How does a small helical protein grip a surface where oily side chains lie among charged ones, mostly on loops and short helices? It must cover the nonpolar parts without stranding charges away from water. The target here is a beta/gamma crystallin 'Greek key' domain-containing protein from ray-finned fish, and the binder has 63 residues. All structures and binding effects below are computed, and none of these binders has been made or tested.

Target sequence: MSKMGRIVFYEDKNFQGCRYECDSDCTDFHSYLSHCNSIRVESGAWVVYERPNYMGYQYVLTRGEYPEYLRWMGLNDRLSSCKMIHFSCGTQYKMQLYEKDDFAGQAFEAAEDCPSVLEKYRWREVYSCKVLDGWWVFYEHPNYRGRQYFLEKGEYRKPGDWGAVSPTVQSFRRFTE

Starting binder: MSEEEEEEEREDAKLLLRFFLILIEMMKEGEYRNFTPEDVLEMFEDYVKRLRAQREERREEEQ

Predicted complex (target, then binder):
Amino acid sequence: MSKMGRIVFYEDKNFQGCRYECDSDCTDFHSYLSHCNSIRVESGAWVVYERPNYMGYQYVLTRGEYPEYLRWMGLNDRLSSCKMIHFSCGTQYKMQLYEKDDFAGQAFEAAEDCPSVLEKYRWREVYSCKVLDGWWVFYEHPNYRGRQYFLEKGEYRKPGDWGAVSPTVQSFRRFTE
Amino acid sequence: MSEEEEEEEREDAKLLLRFFLILIEMMKEGEYRNFTPEDVLEMFEDYVKRLRAQREERREEEQ
């Protein structure tokens, strides 16, 4: 039924050593694979997380081979959880960004990539967000640089709901298949 | 400066050199084939900033 994605994590570079395979979301594979130095994404697109329970640094991976962690621009060999991205047809990318927690304050609607939140909205921070459709990536710096956070359809009442400890969002873009 | 801090800096310097070489390789064969020298520099600078931020976070958590 859900044979839409497959990702394989390897202990050592160049797809060597112990391996752990996922075909669905995994909240914690650290006990099976404490170090990850290469990855094969055989199908689907995935978000991989530094810590269990979708916490820590996040990296979005598409189909392909990553023979060492520098290929996903990782900072170390720690990955402990992953989520499969479930694309659907007919996506109309749209989200609402809010000035304050819990969808309060001024709001803006976004439907396209934004390389500078400051230039377009005069904000440096986003405190809550509703993703109405599509898949989005927030970035802490302009031009899609800095720490990144993946968002799928849903409601995010505070920065912690998308994995951030800071409300800083200075660019964002759509994630497309 | 402690011996541990000096060792971490040397390891980070090696990592950064490796990253730069990987960027060059990706420009030849991969999705970054059309990158300009400025694009590569920006990616390198961004990686350096993220690495330093991660190291600072780890120090604070181990406090």

Every replacement is in the binder. Each mutant is compared with the parent, the best design so far, and its replacements are kept only if it comes out ahead.

What do Y32V and R55E do together? Loop residue Tyr32 has no steady target contact, and Arg55, in the second helix, only grazes target Leu75.

Result: The mutant falls far behind in the prediction, with no reliable placement on the target. Such sparse contacts do not explain the loss.

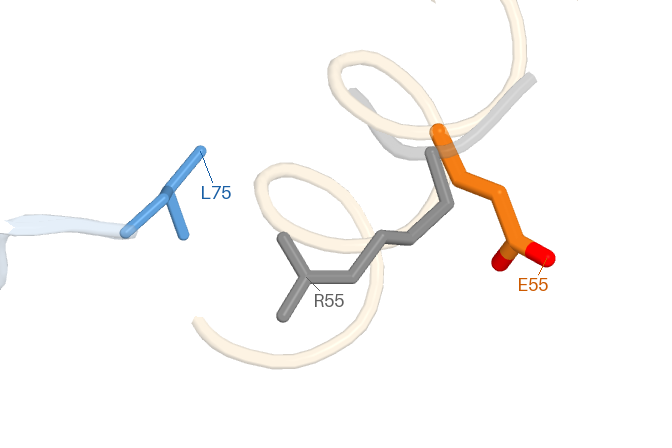
R55E, overlaid on the parent's pose near target Leu75, with the old side chain gray, the new one orange and the target blue. Only one of the repeated predictions is pictured each time, with dashes for its possible hydrogen bonds; some don't hold up in repeat predictions, and the text doesn't count them.

What happens when Y47F removes a hydroxyl? In the second helix, Tyr47 lies against target Leu70, Met73, Gly74 and Leu75 and hydrogen-bonds to the Gly74 backbone.

Result: The prediction is about level. Phe47 keeps only the two leucine contacts, while binder Ile22 and Glu29 pick up target Arg71. The ring seems to matter more than the hydrogen bond.

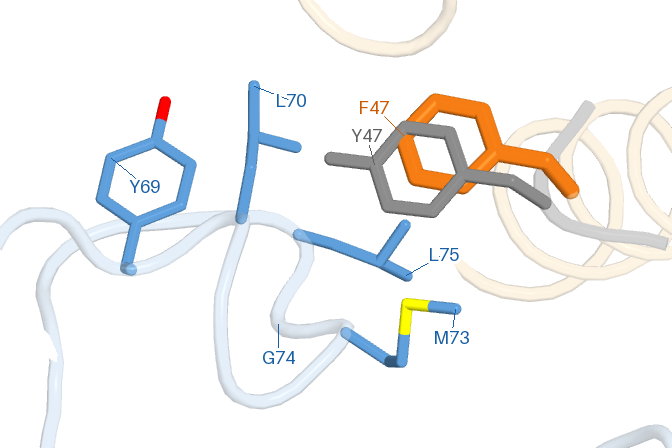
Y47F beside target Leu70, Met73, Gly74 and Leu75.

How does Q54Y fare? Gln54, farther along that helix, rests against target Tyr57 and Leu75.

Result: It comes out ahead in the prediction and becomes the parent. Tyr54 keeps both neighbours and also reaches target Asn76, making a hydrogen bond. A broad ring with a polar tip probably suits this partly oily, partly polar spot.

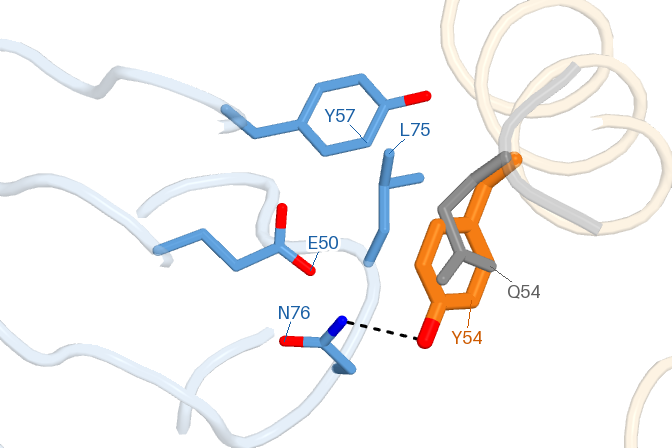
Q54Y among target Tyr57, Leu75 and Asn76.

What about F19L with K49E? Phe19, in the first helix, covers target Leu70 and Met73; Lys49, in the second, has no lasting partner.

Result: The prediction puts the pair ahead, and both are kept. Leu19 meets the same residues, and Glu49 forms a salt bridge with target Arg145. Binder Glu42 loses that arginine, and binder Glu61 loses target Arg51. Either a better nonpolar fit or the charge reversal could be responsible.

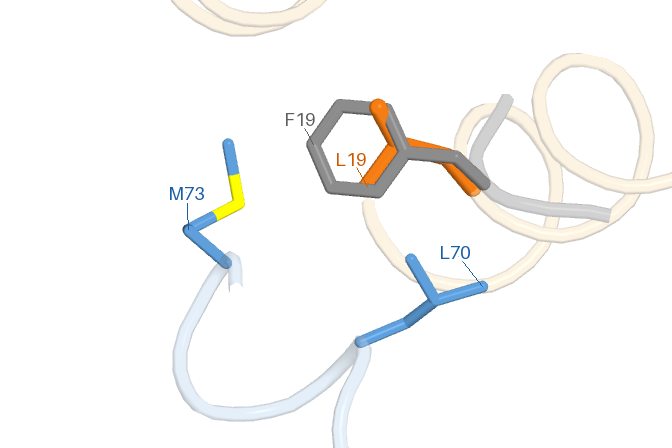
F19L against target Leu70 and Met73.

What follows from I22V and Y32L? In the first helix, Ile22 touches target Glu68, Leu70 and Arg71, while Tyr32 has no steady contact.

Result: This mutant comes out ahead in the prediction and takes over as parent. Val22 keeps Leu70 and Arg71 but leaves Glu68, Leu32 stays uninvolved, and binder Glu31 gains a salt bridge to Arg71. Less hydrocarbon beside an acid may help, as may a resettled loop.

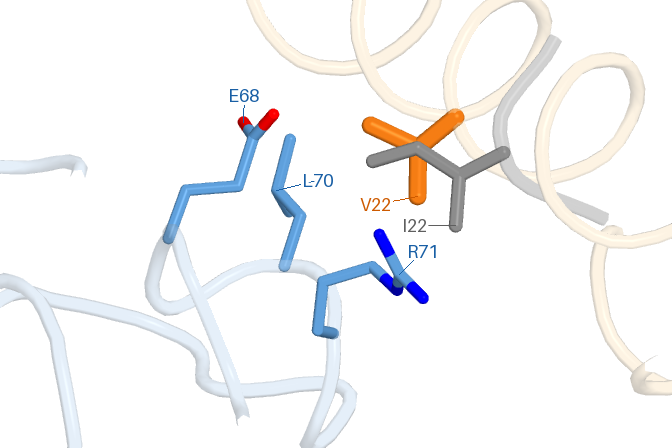
I22V near target Glu68, Leu70 and Arg71.

Do the charge reversals E9R and R55D matter? Neither Glu9, in the first helix, nor Arg55 holds the target in this parent.

Result: The prediction hardly moves. The new residues find no partners either, probably because they face solvent.

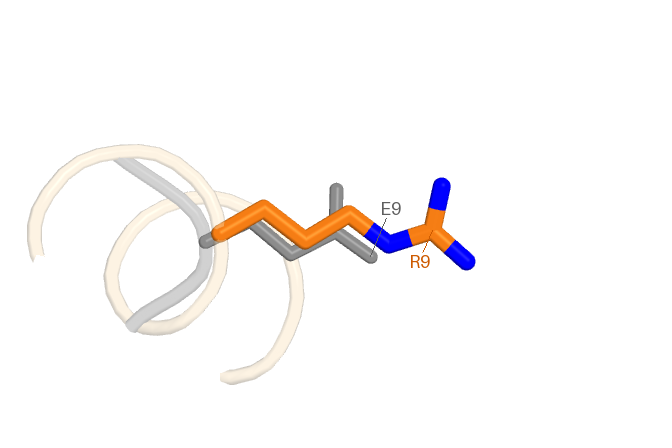
E9R, with no target residue close enough to draw.

And L41Q with E56A? Leu41 and Glu56 lie in the second helix without steady target contacts.

Result: Mutant and parent finish about even in the prediction. Gln41 and Ala56 also stay clear of the target, which likely explains the tolerance.

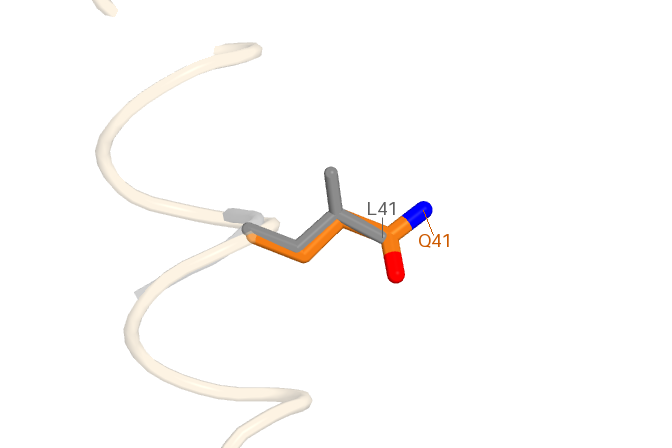
L41Q, with no target residue in drawing range.

What comes of Y47L and E57D? Tyr47 spans target Leu70, Met73, Gly74 and Leu75. Binder Glu57, late in the second helix, hydrogen-bonds to target Tyr57 and pairs with target Arg147.

Result: The mutant lands far behind in the prediction, and its position on the target is uncertain. Leucine may not cover what an aromatic ring does, though the shorter acid could contribute.

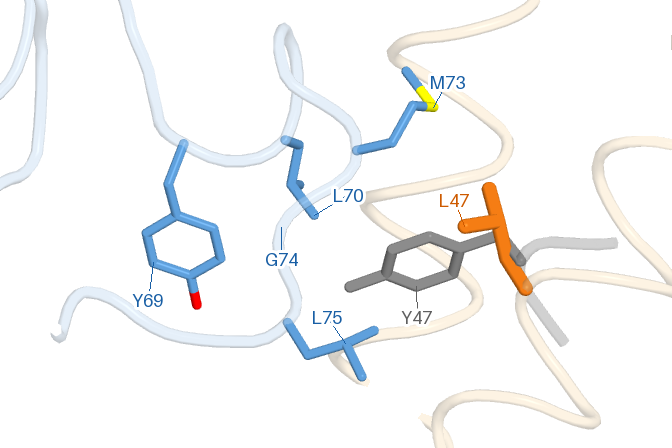
Y47L beside target Leu70, Met73, Gly74 and Leu75.

How do V22Y and D46W affect the fit? Val22 sits against target Leu70 and Arg71. Asp46, in the second helix, leans on target Arg145 and hydrogen-bonds to the target's Gly146 backbone.

Result: The prediction leaves them far behind, without a trustworthy binding arrangement. Either large ring might crowd its site, and tryptophan cannot accept a hydrogen bond through its side chain as aspartate can.

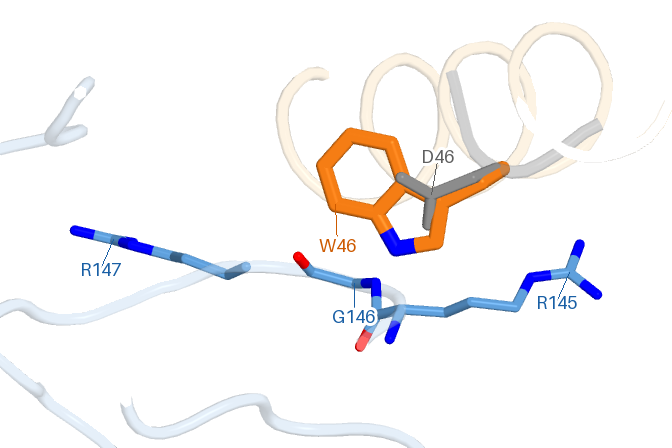
D46W, overlaid on the parent's pose near target Arg145, Gly146 and Arg147.

What if the replacements are L19N and D46E? Leu19 covers target Leu70 and Met73, and Asp46 holds target Arg145 and Gly146.

Result: This mutant trails far behind in the prediction and has no dependable pose. Asparagine brings a polar amide to an oily patch, while glutamate may be too long for the backbone hydrogen bond. Their effects cannot be separated.

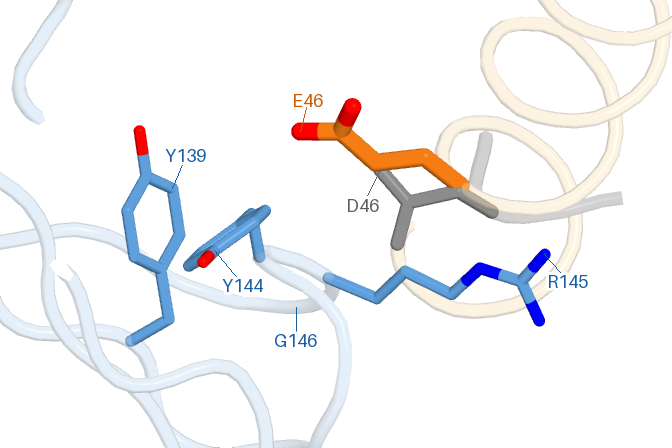
D46E near target Tyr144, Arg145 and Gly146.

How does L19H combine with A53F? Leu19 contacts target Leu70 and Met73, whereas Ala53, in the second helix, has no steady contact.

Result: The pair comes out far behind in the prediction. His19 touches the same residues and Phe53 reaches target His141, but binder Glu49 loses its bridge to target Arg145. A polar ring may suit the oily patch poorly, or Phe53 may disturb its neighbours.

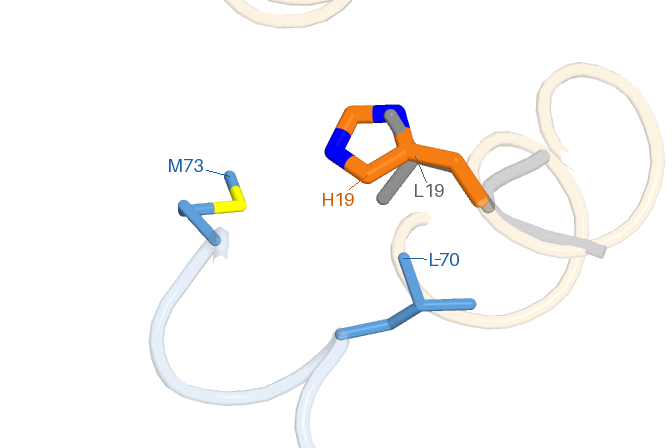
L19H against target Leu70 and Met73.

Where do Y47D and E49Y lead? Tyr47 lies across target Leu70, Met73, Gly74 and Leu75, and Glu49 pairs with target Arg145.

Result: They end far behind in the prediction, and the binder shifts. Asp47 retains only Leu75, and Tyr49 has no steady partner. Binder Asp46 and Arg50 lose their hydrogen bonds to the target backbone, although new contacts form elsewhere. A small charged group probably cannot stand in for a ring on this nonpolar surface.

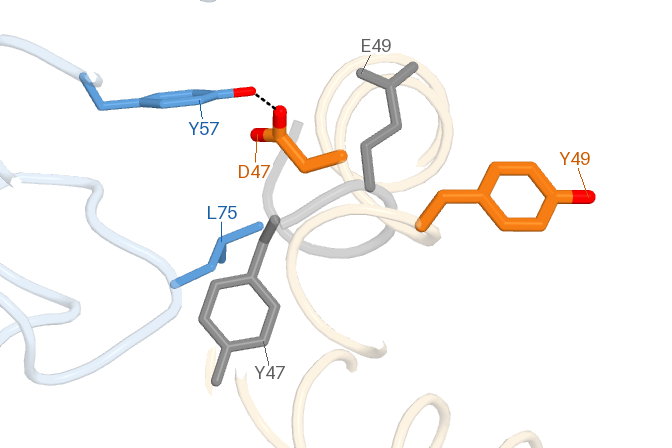
Y47D and E49Y, with the parent overlaid on the new pose, near target Tyr57 and Leu75.

What does V22E do alone? Val22 touches target Leu70 and Arg71.

Result: It comes out behind in the prediction. Glu22 forms a salt bridge with Arg71, but gives up Leu70 and sits near the like charge of target Glu68. The ion pair apparently does not repay those costs.

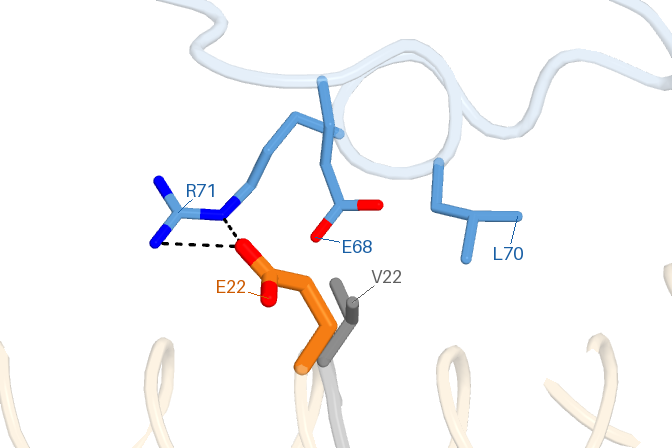
V22E among target Glu68, Leu70 and Arg71.

What about E9R by itself? Glu9 has no regular target partner.

Result: The prediction is essentially unchanged. Arg9 has none either, so charge seems unimportant here.

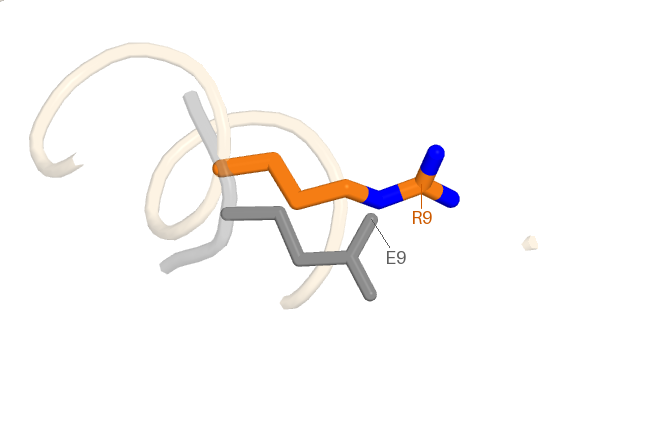
E9R alone, with no target residue near enough to show.

How do L15I and M26W fare? In the first helix, Leu15 meets target Tyr69 and Leu70, and Met26 meets target Arg71.

Result: The prediction places this mutant far behind. Ile15 loses Tyr69, and although Trp26 still touches Arg71, binder Glu31 loses its bridge to that arginine. Isoleucine's different branching or tryptophan's bulk could be the cause.

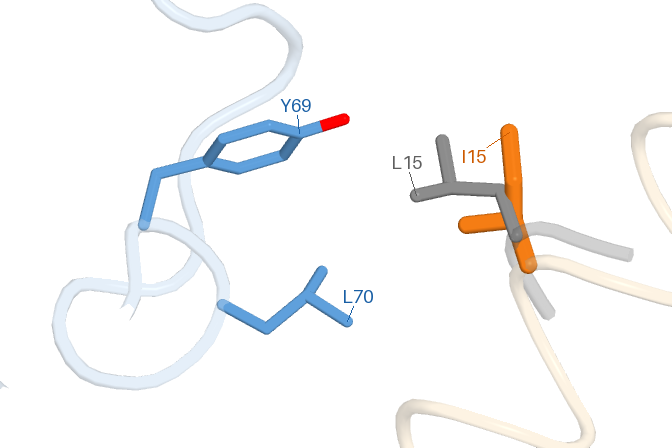
L15I beside target Tyr69 and Leu70.

What happens with E49Y and Y54M? Glu49 bridges to target Arg145, while Tyr54 contacts target Tyr57, Leu75 and Asn76.

Result: The mutant comes out behind in the prediction. Tyr49 trades the salt bridge for contact with target His141. Met54 keeps Tyr57 and Leu75, with a backbone hydrogen bond to the former, but loses Asn76. Both lost polar links may count.

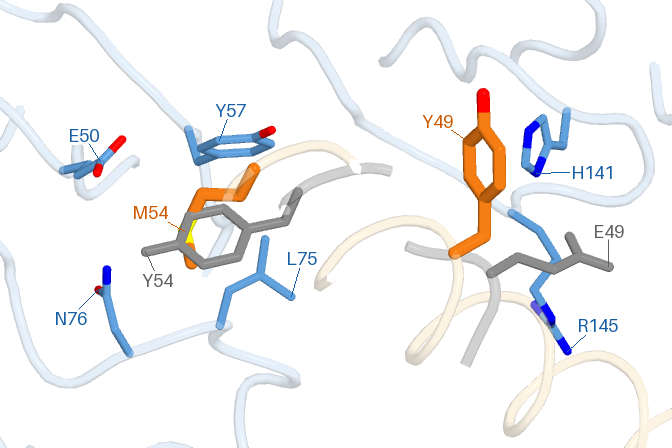
Y54M and E49Y near target Tyr57, Leu75, Asn76, His141 and Arg145.

What is the effect of E57M with R58Q? Binder Glu57 engages target Tyr57 and Arg147, and neighbouring Arg58 pairs with target Glu50.

Result: The prediction shows a near tie. Met57 only brushes the old partners and Gln58 has none. These peripheral salt bridges probably add little because water competes for them.

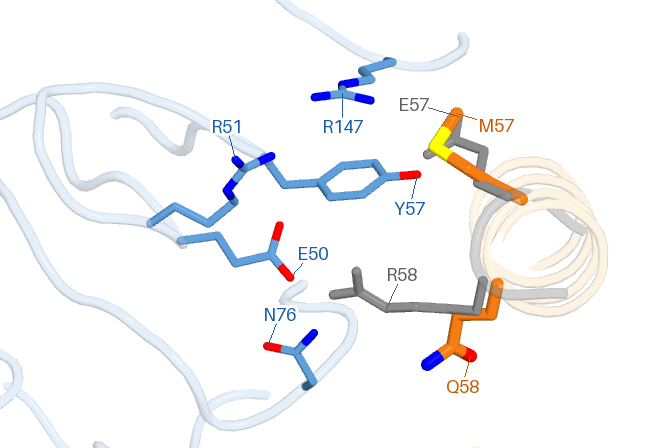
E57M and R58Q near target Glu50, Tyr57 and Arg147.

And R58E alone? Arg58 forms a salt bridge with target Glu50.

Result: It runs about level in the prediction. Glu58 has no steady contact, again suggesting that this bridge is dispensable.

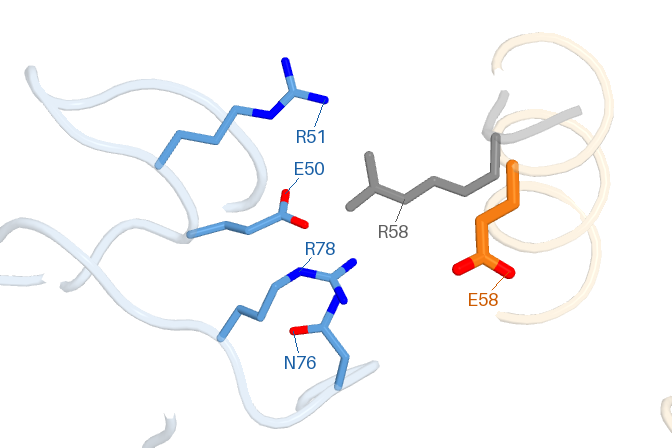
R58E near target Glu50, Arg51, Asn76 and Arg78.

The best design overall carries F19L, I22V, Y32L, K49E and Q54Y. It comes out far ahead of the start in the prediction, with a confidently modelled interface.

Final binder: MSEEEEEEEREDAKLLLRLFLVLIEMMKEGELRNFTPEDVLEMFEDYVERLRAYREERREEEQ

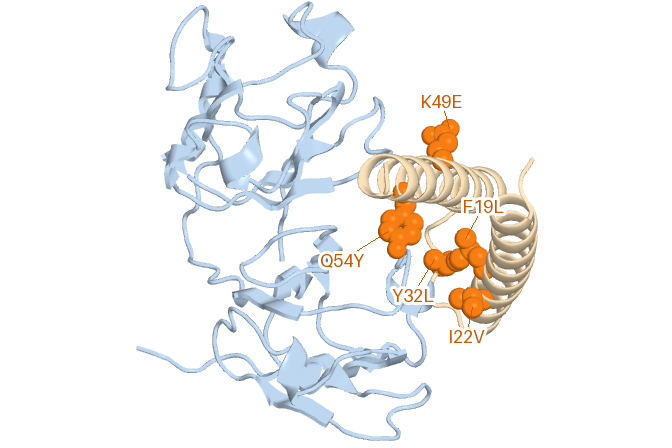
The final complex, target pale blue and binder pale orange, with side chains that differ from the start as orange spheres.

What does this target want from a binder? The predictions favor nonpolar cover for target Leu70, Met73 and Leu75, supplied by binder Leu15, Leu19, a small Val22, Leu51 and an aromatic ring at 47. Tyrosine at binder position 54, reaching target Asn76, is the one gain traced to a single replacement. Around this core, the favored design has Asp46 and Arg50 hydrogen-bonding to the target backbone, Glu49 facing target Arg145, and Glu29 and Glu31 facing target Arg71.

The predictions argue against an acid at binder position 22. Less firmly, since these replacements came in pairs, they disfavor polar residues at 19, losing the ring at 47, changing Leu15 or Asp46, and large rings at 22 or 26. Binder positions 9, 41 and 56, and the outlying salt bridges at 57 and 58, appear to leave room for variation.